Nanobody variants against a Nothobranchius SUEL-type lectin domain-containing protein

Target sequence: MASGLLFLLLLGIGGNMFSEAVSPIDHLIVCEDSMAELKCPQDQGIHVYYAVYGRHDTTTCSFGRPPSQLQNVTCFSFTKLITKNCNGKYNCRITASNSEFGDPCVGTYKYLDVAYSCMYPL

Starting nanobody (VHH): QLQLVETGGGLVKPGGSLRLSCVVSGMTILFRWTAWVRQAPGKELEWVSSILGVMDLIYYEDSVKGRFTISTDNAKNTLYLQMSSLKPEDTAVYYCARAHGYYGRDGYDHWGQGTQVTVSS

Here is the predicted structure of the unmutated complex.
């Protein structure tokens, strides 16, 4: 679908600097040493916008964790492994671990954050 | 423990410029919608601009387009609003906020204390 940027141009001759998101972006959160499945309907494919392993807030994956493991919110590393392994599939199994992604900060309880959407084939 | 702290407001003549800063602690701003919202005397809150840095998504309210620029410095975990060609109508308390929803304008769950911007002769 053409973005709302194009639609705004058609109501006048002027330009529009907006970029419009077409669908909501979903997040899959996988706590350290846990496993999850990315799913789309079988007629749609996974499209990963980004995946990041670490911690960028104090409340995600925090149950039962001492505060000392939650304070480093600048602990993260981007990865292309989720995109490489999952894009185009209708489902994809994901594991969050230091061995899979490296440890961006020892002593912080980490999670994998995958931003994605489900898309129809072009 | 999430804190947002605005600075950079002040008194400026029409046509002038100011840069507002919002220093954030307790989260990394790259991964969240953050917004500037203002309140003029006697008026309701008005969304000004939003950014989602990780996806390079930026939006502006129509009356500030071309005059205001939102940006971030991820190393300092700081949100900015560069304001140019200021008008008396821009007089307001300016807040930074953690935002939600489409275009980062559907809701706000944490706020700074605000910084006063006054545009007058």
């Amino acid at each position: 679908m053409a973005s709302g940027l194009l639609f705004l141009l058609l109501l006048g001759i002027g330009g529009n600097m907006f970029s419009e998101a077409v669908s909501p972006i979903d997040h899959l959160i996988v706590c350290e040493d846990s496993m999850a499945e990315l799913k789309c309907p079988q007629d749609q494919g996974i499209h990963v916008y980004y995946a990041v392993y670490g911690r960028h807030d104090t409340t995600t994956c925090s149950f039962g964790r001492p505060p000392s493991q939650l304070q480093n919110v600048t602990c993260f590393s981007f990865t292309k492994l989720i995109t490489k392994n999952c894009n185009g599939k209708y489902n994809c199994r994901i594991t969050a671990s230091n061995s899979e992604f490296g440890d961006p900060c020892v002593g912080t309880y980490k999670y994998l954050d995958v931003a994605y959407s489900c898309m129809y084939p072009l | 423990q999430l804190q947002l702290v605005e600075t950079g407001g002040g008194l400026v003549k029409p046509g002038g410029s100011l840069r507002l800063s919002c220093v954030v602690s307790g989260m990394t701003i790259l991964f969240r919608w953050t917004a500037w919202v203002r309140q003029a005397p006697g008026k309701e809150l008005e969304w000004v601009s939003s950014i989602l840095g990780v996806m390079d998504l930026i939006y502006y309210e129509d009356s500030v387009k071309g005059r205001f620029t939102i940006s971030t410095d991820n190393a300092k975990n700081t949100l900015y609003l560069q304001m140019s060609s200021l008008k008396p109508e821009d007089t307001a308390v300016y807040y930074c906020a953690r935002a939600h929803g489409y275009y980062g304008r559907d809701g706000y769950d944490h706020w700074g204390q605000g910084t006063q911007v006054t545009v007058s002769s």

The site on the lectin domain-containing protein combined a strand surface, including target Y49, Y50, V52, F76 and F78, with loops around target I25 and H56. At the start, the binder's CDR1 and CDR2 covered these strands, and its T28 made a backbone hydrogen bond with target H56. Numbering runs sequentially along each chain and follows no antibody scheme. All structures and outcomes here were computed, and none was measured.

The first design carried F31L in CDR1, where the phenylalanine had rested on target Y50, V52, H56, F76 and F78. Put simply, the substitution was predicted to make the binder stick more tightly. Leucine kept all those partners except Y50, and the pose shifted. Binder G26 gained a backbone hydrogen bond with target T58, while binder R98 gained a salt bridge to target D57 and a hydrogen bond to target T59. The smaller aliphatic side chain probably let the binder settle against that loop. This became the baseline.

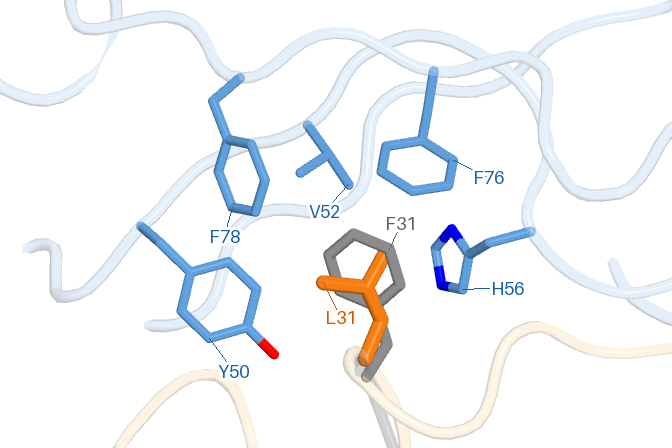
F31L beside target Y50, V52, H56, F76 and F78, with the old side chain gray, the new one orange and target residues blue. Only one of the repeated predictions is pictured each time, with dashes for its possible hydrogen bonds; the text goes by what most predictions agree on, which may be fewer bonds.

V54L enlarged a CDR2 valine that lay against target Y50 and F78. Following this substitution, the binder was expected to hold the target less tightly. Leucine met the same rings, and binder L2 and L57 picked up target T59 and I25, respectively. The contacts did not explain the loss, though compact valine may fit the rings better. V54 stayed.

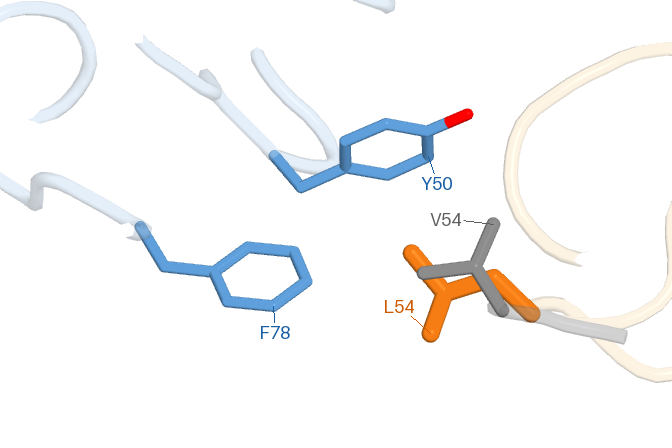
V54L with target Y50 and F78.

G101W replaced a CDR3 glycine that had no stable contact with the target. The modelled interaction benefited. The binder moved, but tryptophan found no lasting partner either, so any explanation, such as a changed CDR3 shape, was tentative. W101 entered the baseline.

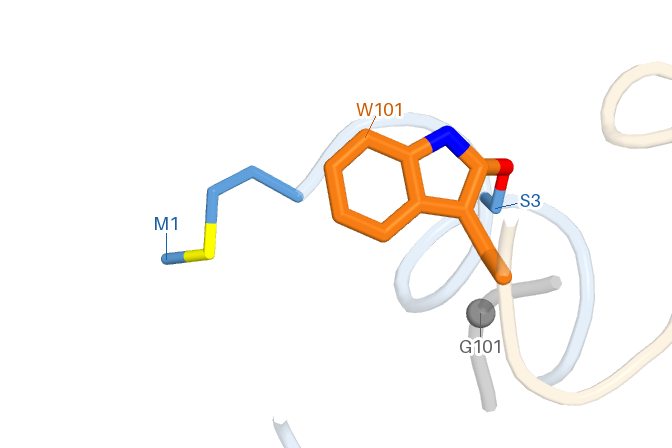
G101W near target M1 and S3, with the old binder laid onto the new pose.

The next design combined W101G and D106G, at two CDR3 positions without persistent target contacts. With both engineered in, the binder was a looser predicted partner. Neither glycine engaged the target in the altered pose. Undoing the helpful tryptophan was a plausible cause, but this pair could not separate the two effects. The baseline stood.

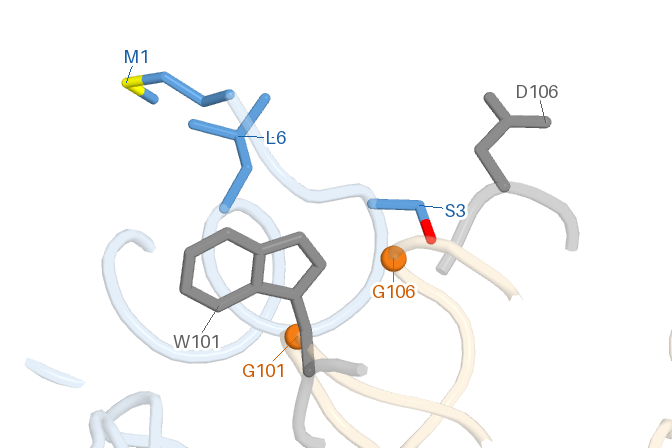
W101G and D106G with target M1, S3 and L6.

L31Y was then paired with W101G. The leucine had nestled among target V52, H56, F76 and F78, while the tryptophan had no regular partner. Basically, the pair pushed predicted binding far downward. The binder could not be placed reliably, leaving no contacts to interpret, and both substitutions were dropped.

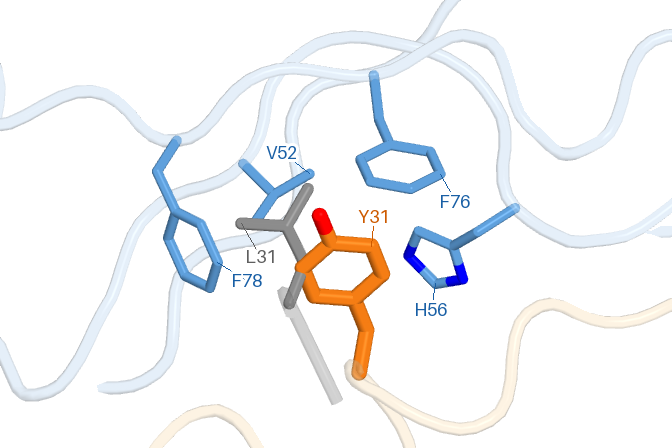
L31Y with target V52, H56, F76 and F78.

M27F and R32F changed CDR1 together. Methionine had touched target D57, and arginine had leaned on target H56 while forming a salt bridge with D57. Computed affinity fell relative to the baseline. The phenylalanines kept those neighbours, but the salt bridge vanished, the pose moved, and binder R98 lost its bonds to target D57 and T59. Surrounding a carboxylate with nonpolar rings probably left its charge poorly compensated. Neither was kept.

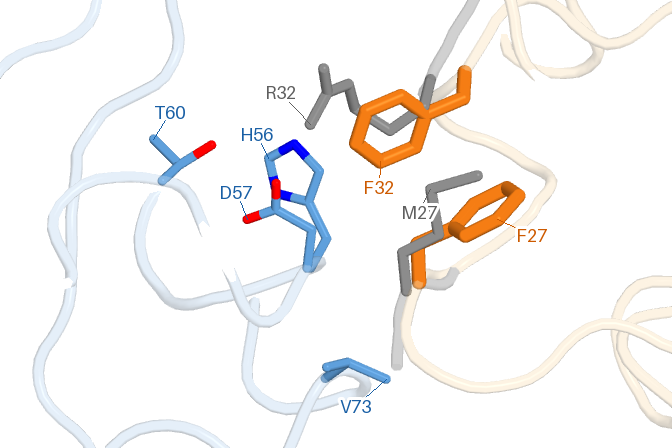
R32F and M27F with target H56, D57, T60 and V73.

D106G alone removed the CDR3 aspartate, which had no steady hold on the target. In short, the binder was predicted to stick about as before. Glycine grazed target L5, and in the shifted pose binder W101 reached target H56 and hydrogen-bonded to target T60. This pointed to W101G as the likelier cost in the earlier pairing with D106G. The baseline was unchanged.

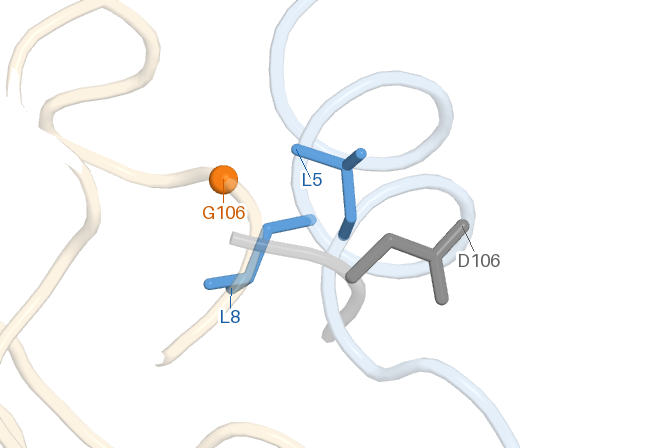
D106G near target L5 and L8, with the old binder superposed on the new pose.

Y59T and Y102R replaced two tyrosines, one in CDR2 against target V22 and one in CDR3 against target P24 and D26. After these substitutions, the binder was expected to bind more tightly. Threonine only brushed target E20, A21 and V22, and arginine had no settled contact. In the new pose, however, binder W47 met target E20, and binder W101 lay on target H56 and hydrogen-bonded to target T60. The gain may have come from this reseating, though neither substitution could be credited alone. Both joined the baseline.

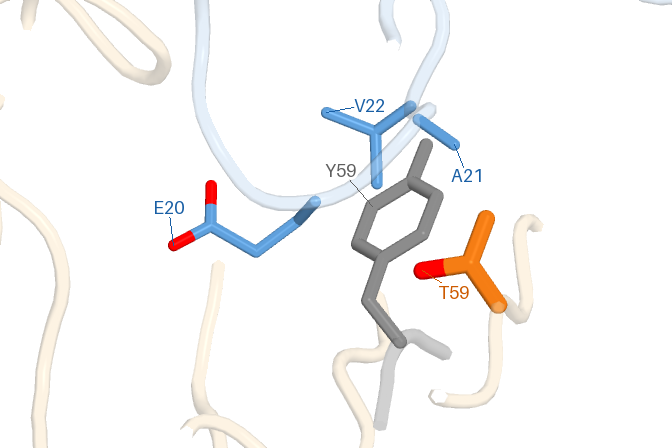
Y59T with target E20, A21 and V22.

Y108R exchanged a CDR3 tyrosine that hydrogen-bonded to target E20. The predicted interaction suffered. Despite its complementary charge, arginine formed no lasting contact. Binder R102 gained target I25 and a salt bridge to target D26, but binder L2, G26 and R32 lost their contacts with target T59, T58 and H56, respectively. The new salt bridge apparently did not repay those losses, and Y108 stayed.

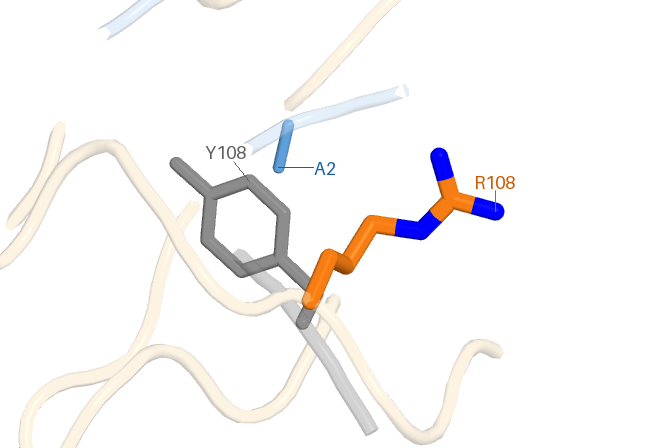
Y108R near target A2, with the old binder laid onto the new pose.

G26T came with W101H. The CDR1 glycine had bonded through its backbone to target T58, while the tryptophan by now lay against target H27, I29, H56, T60 and D113, with a hydrogen bond to T60. With these built in, the binder was modelled as a far looser partner. Threonine merely skimmed target D57, T58 and V73, and histidine kept only target H27 and I29. Binder L2, R32 and W47 also lost contacts. A branched residue may have disturbed the backbone pairing while the smaller ring covered less surface. Both were set aside.

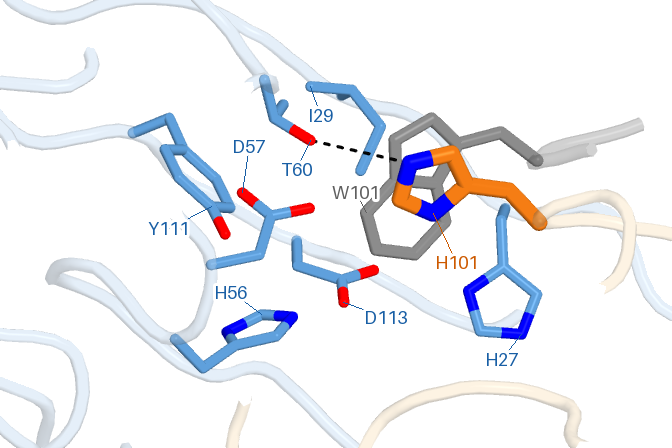
W101H with target H27, I29, H56, D57, T60, Y111 and D113.

Y103F took the hydroxyl from another CDR3 tyrosine hydrogen-bonded to target E20. This moved predicted binding essentially nowhere. Phenylalanine lightly touched target I25, and binder W47 left target E20. The hydrogen bond seemed dispensable, perhaps because water could replace it. The baseline kept Y103.

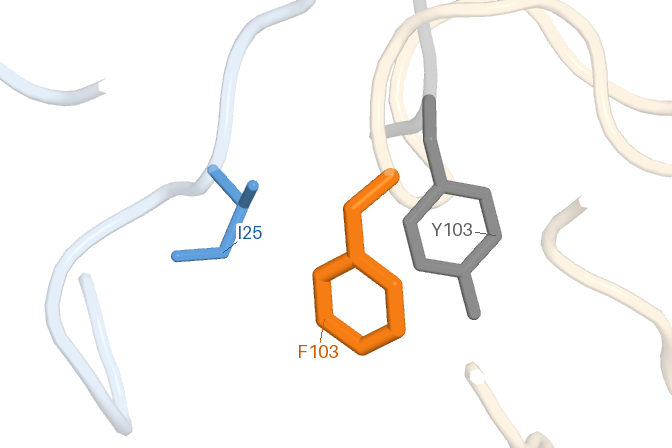
Y103F near target I25, with the old binder superposed on the new pose.

V54R and W101G altered the valine on target Y50 and F78 and the tryptophan spanning target H27, I29, H56, T60 and D113. For this variant, computed affinity fell sharply. Arginine still met both rings, but glycine scarcely reached target I25. Binder R102 gained target P24, I25 and D26, while binder W47 lost target E20. Losing the broad indole surface and putting charge on an aromatic patch could both have contributed. The baseline stood.

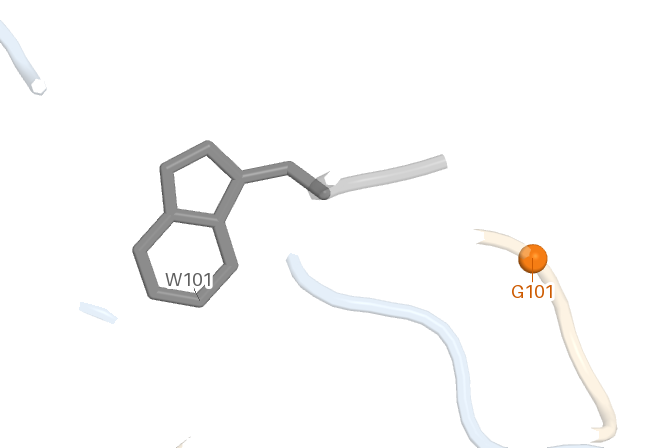
W101G with the old binder laid onto the new pose and no target residue close enough to draw.

L57F enlarged a CDR2 leucine in glancing contact with target I25. Put simply, the binder was expected to stick much as it had. Phenylalanine rested on target P24 and I25, and binder W33 also reached I25, but binder L2 lost target T59. Gains in one place may have offset a loss in another. The substitution was not adopted.

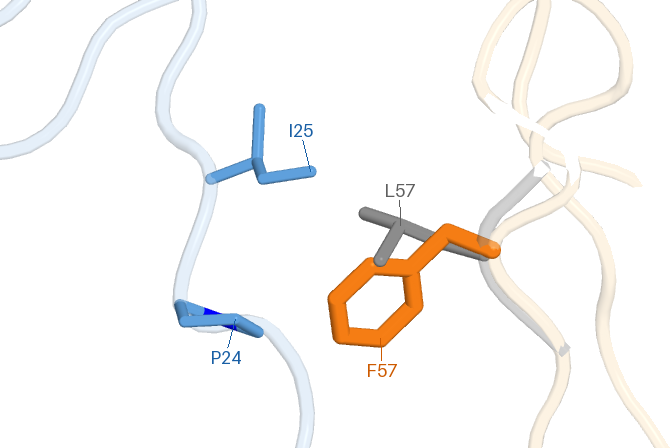
L57F with target P24 and I25, the old binder overlaid on the new pose.

R32F alone replaced the arginine that lay on target H56 and paired with target D57. Following this change, the binder was predicted to bind less tightly. Phenylalanine touched both residues but could not form the salt bridge. Binder L2 and R98 lost target T59, and binder W47 lost target E20. The charge pairing appeared to matter beyond simple packing, so R32 stayed.

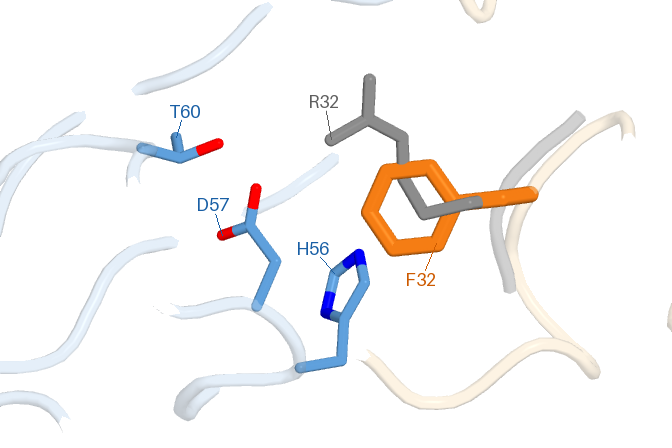
R32F with target H56, D57 and T60.

L31H changed the leucine seated among target V52, H56, F76 and F78. The modelled interaction suffered greatly. No dependable arrangement of the complex emerged, so contacts offered no explanation, though a polar ring would plausibly suit this largely hydrophobic patch poorly. Leucine was retained.

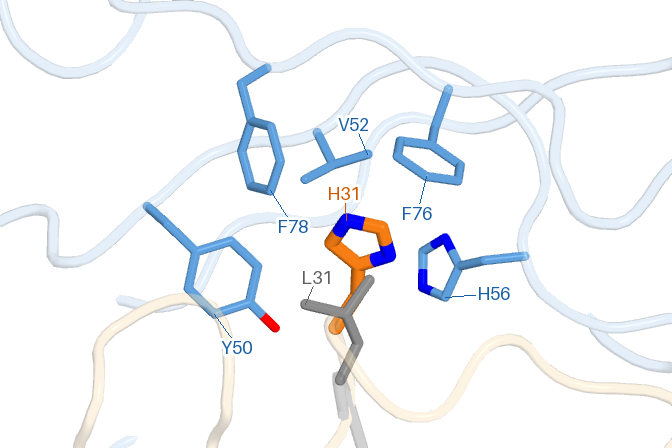
L31H with target Y50, V52, H56, F76 and F78.

M55L swapped the CDR2 methionine lying across target Y49 and Y50. With leucine engineered in, the binder was an essentially unchanged partner in the prediction. Both contacts survived a shift in pose, suggesting that either aliphatic side chain could serve. The baseline kept M55.

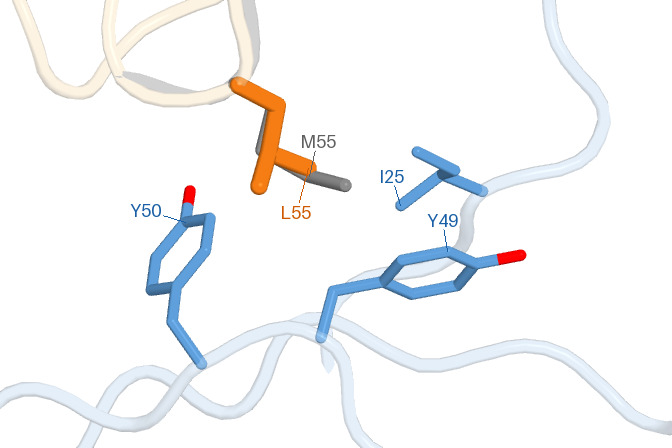
M55L with target I25, Y49 and Y50, the old binder laid onto the new pose.

L31Y was made alone, at the leucine contacting target V52, H56, F76 and F78. Basically, it drove predicted binding steeply downward, even with W101 present. Tyrosine lost target V52 while keeping the others, and binder W47 came off target E20. As with phenylalanine and histidine, a rigid ring seemed to fit less well than leucine, and the hydroxyl may have added a cost for burying polarity. It was not kept.

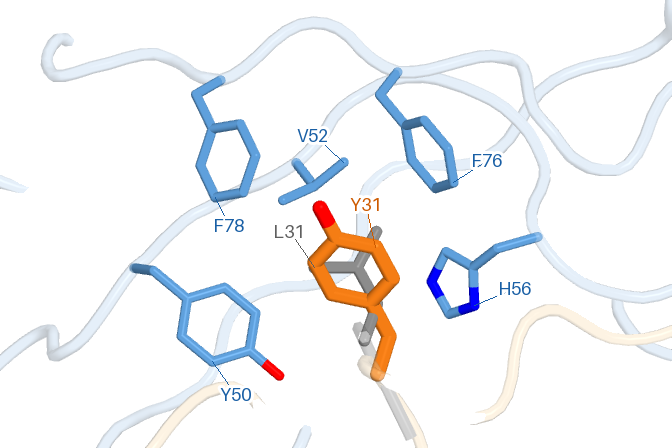
L31Y with target Y50, V52, H56, F76 and F78.

The best design carried F31L, Y59T, G101W and Y102R. It was predicted to bind far better than the start, with a confidently modelled interface.

Its sequence: QLQLVETGGGLVKPGGSLRLSCVVSGMTILLRWTAWVRQAPGKELEWVSSILGVMDLITYEDSVKGRFTISTDNAKNTLYLQMSSLKPEDTAVYYCARAHWRYGRDGYDHWGQGTQVTVSS

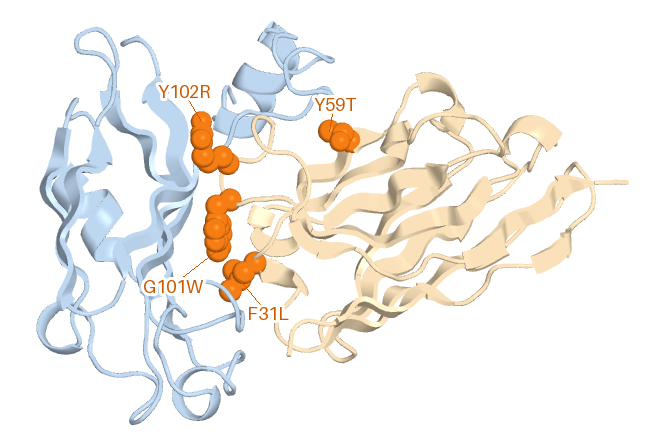
The whole final complex, with the target pale blue, the binder pale orange and side chains that differ from the start as orange spheres.

Overall, the predictions favored aliphatic side chains on the target's aromatic strand surface: leucine at binder position 31, compact valine at 54, and methionine or leucine at 55. Along the target loop from H56 to T60, they favored backbone hydrogen bonds from binder G26 and T28, with binder R32 and R98 answering the charge of target D57. In CDR3, they favored a broad tryptophan at 101 and a tyrosine at 108 bonding to target E20. Binder T59 and R102 were supported only as a pair, while binder positions 57, 103 and 106 tolerated the substitutions tried. The changes to avoid were rings at 31, especially polar ones, extra bulk at 54, loss of the positive charge at 32, a smaller residue at 101 and arginine at 108. Added contacts alone did not reliably signal tighter predicted binding.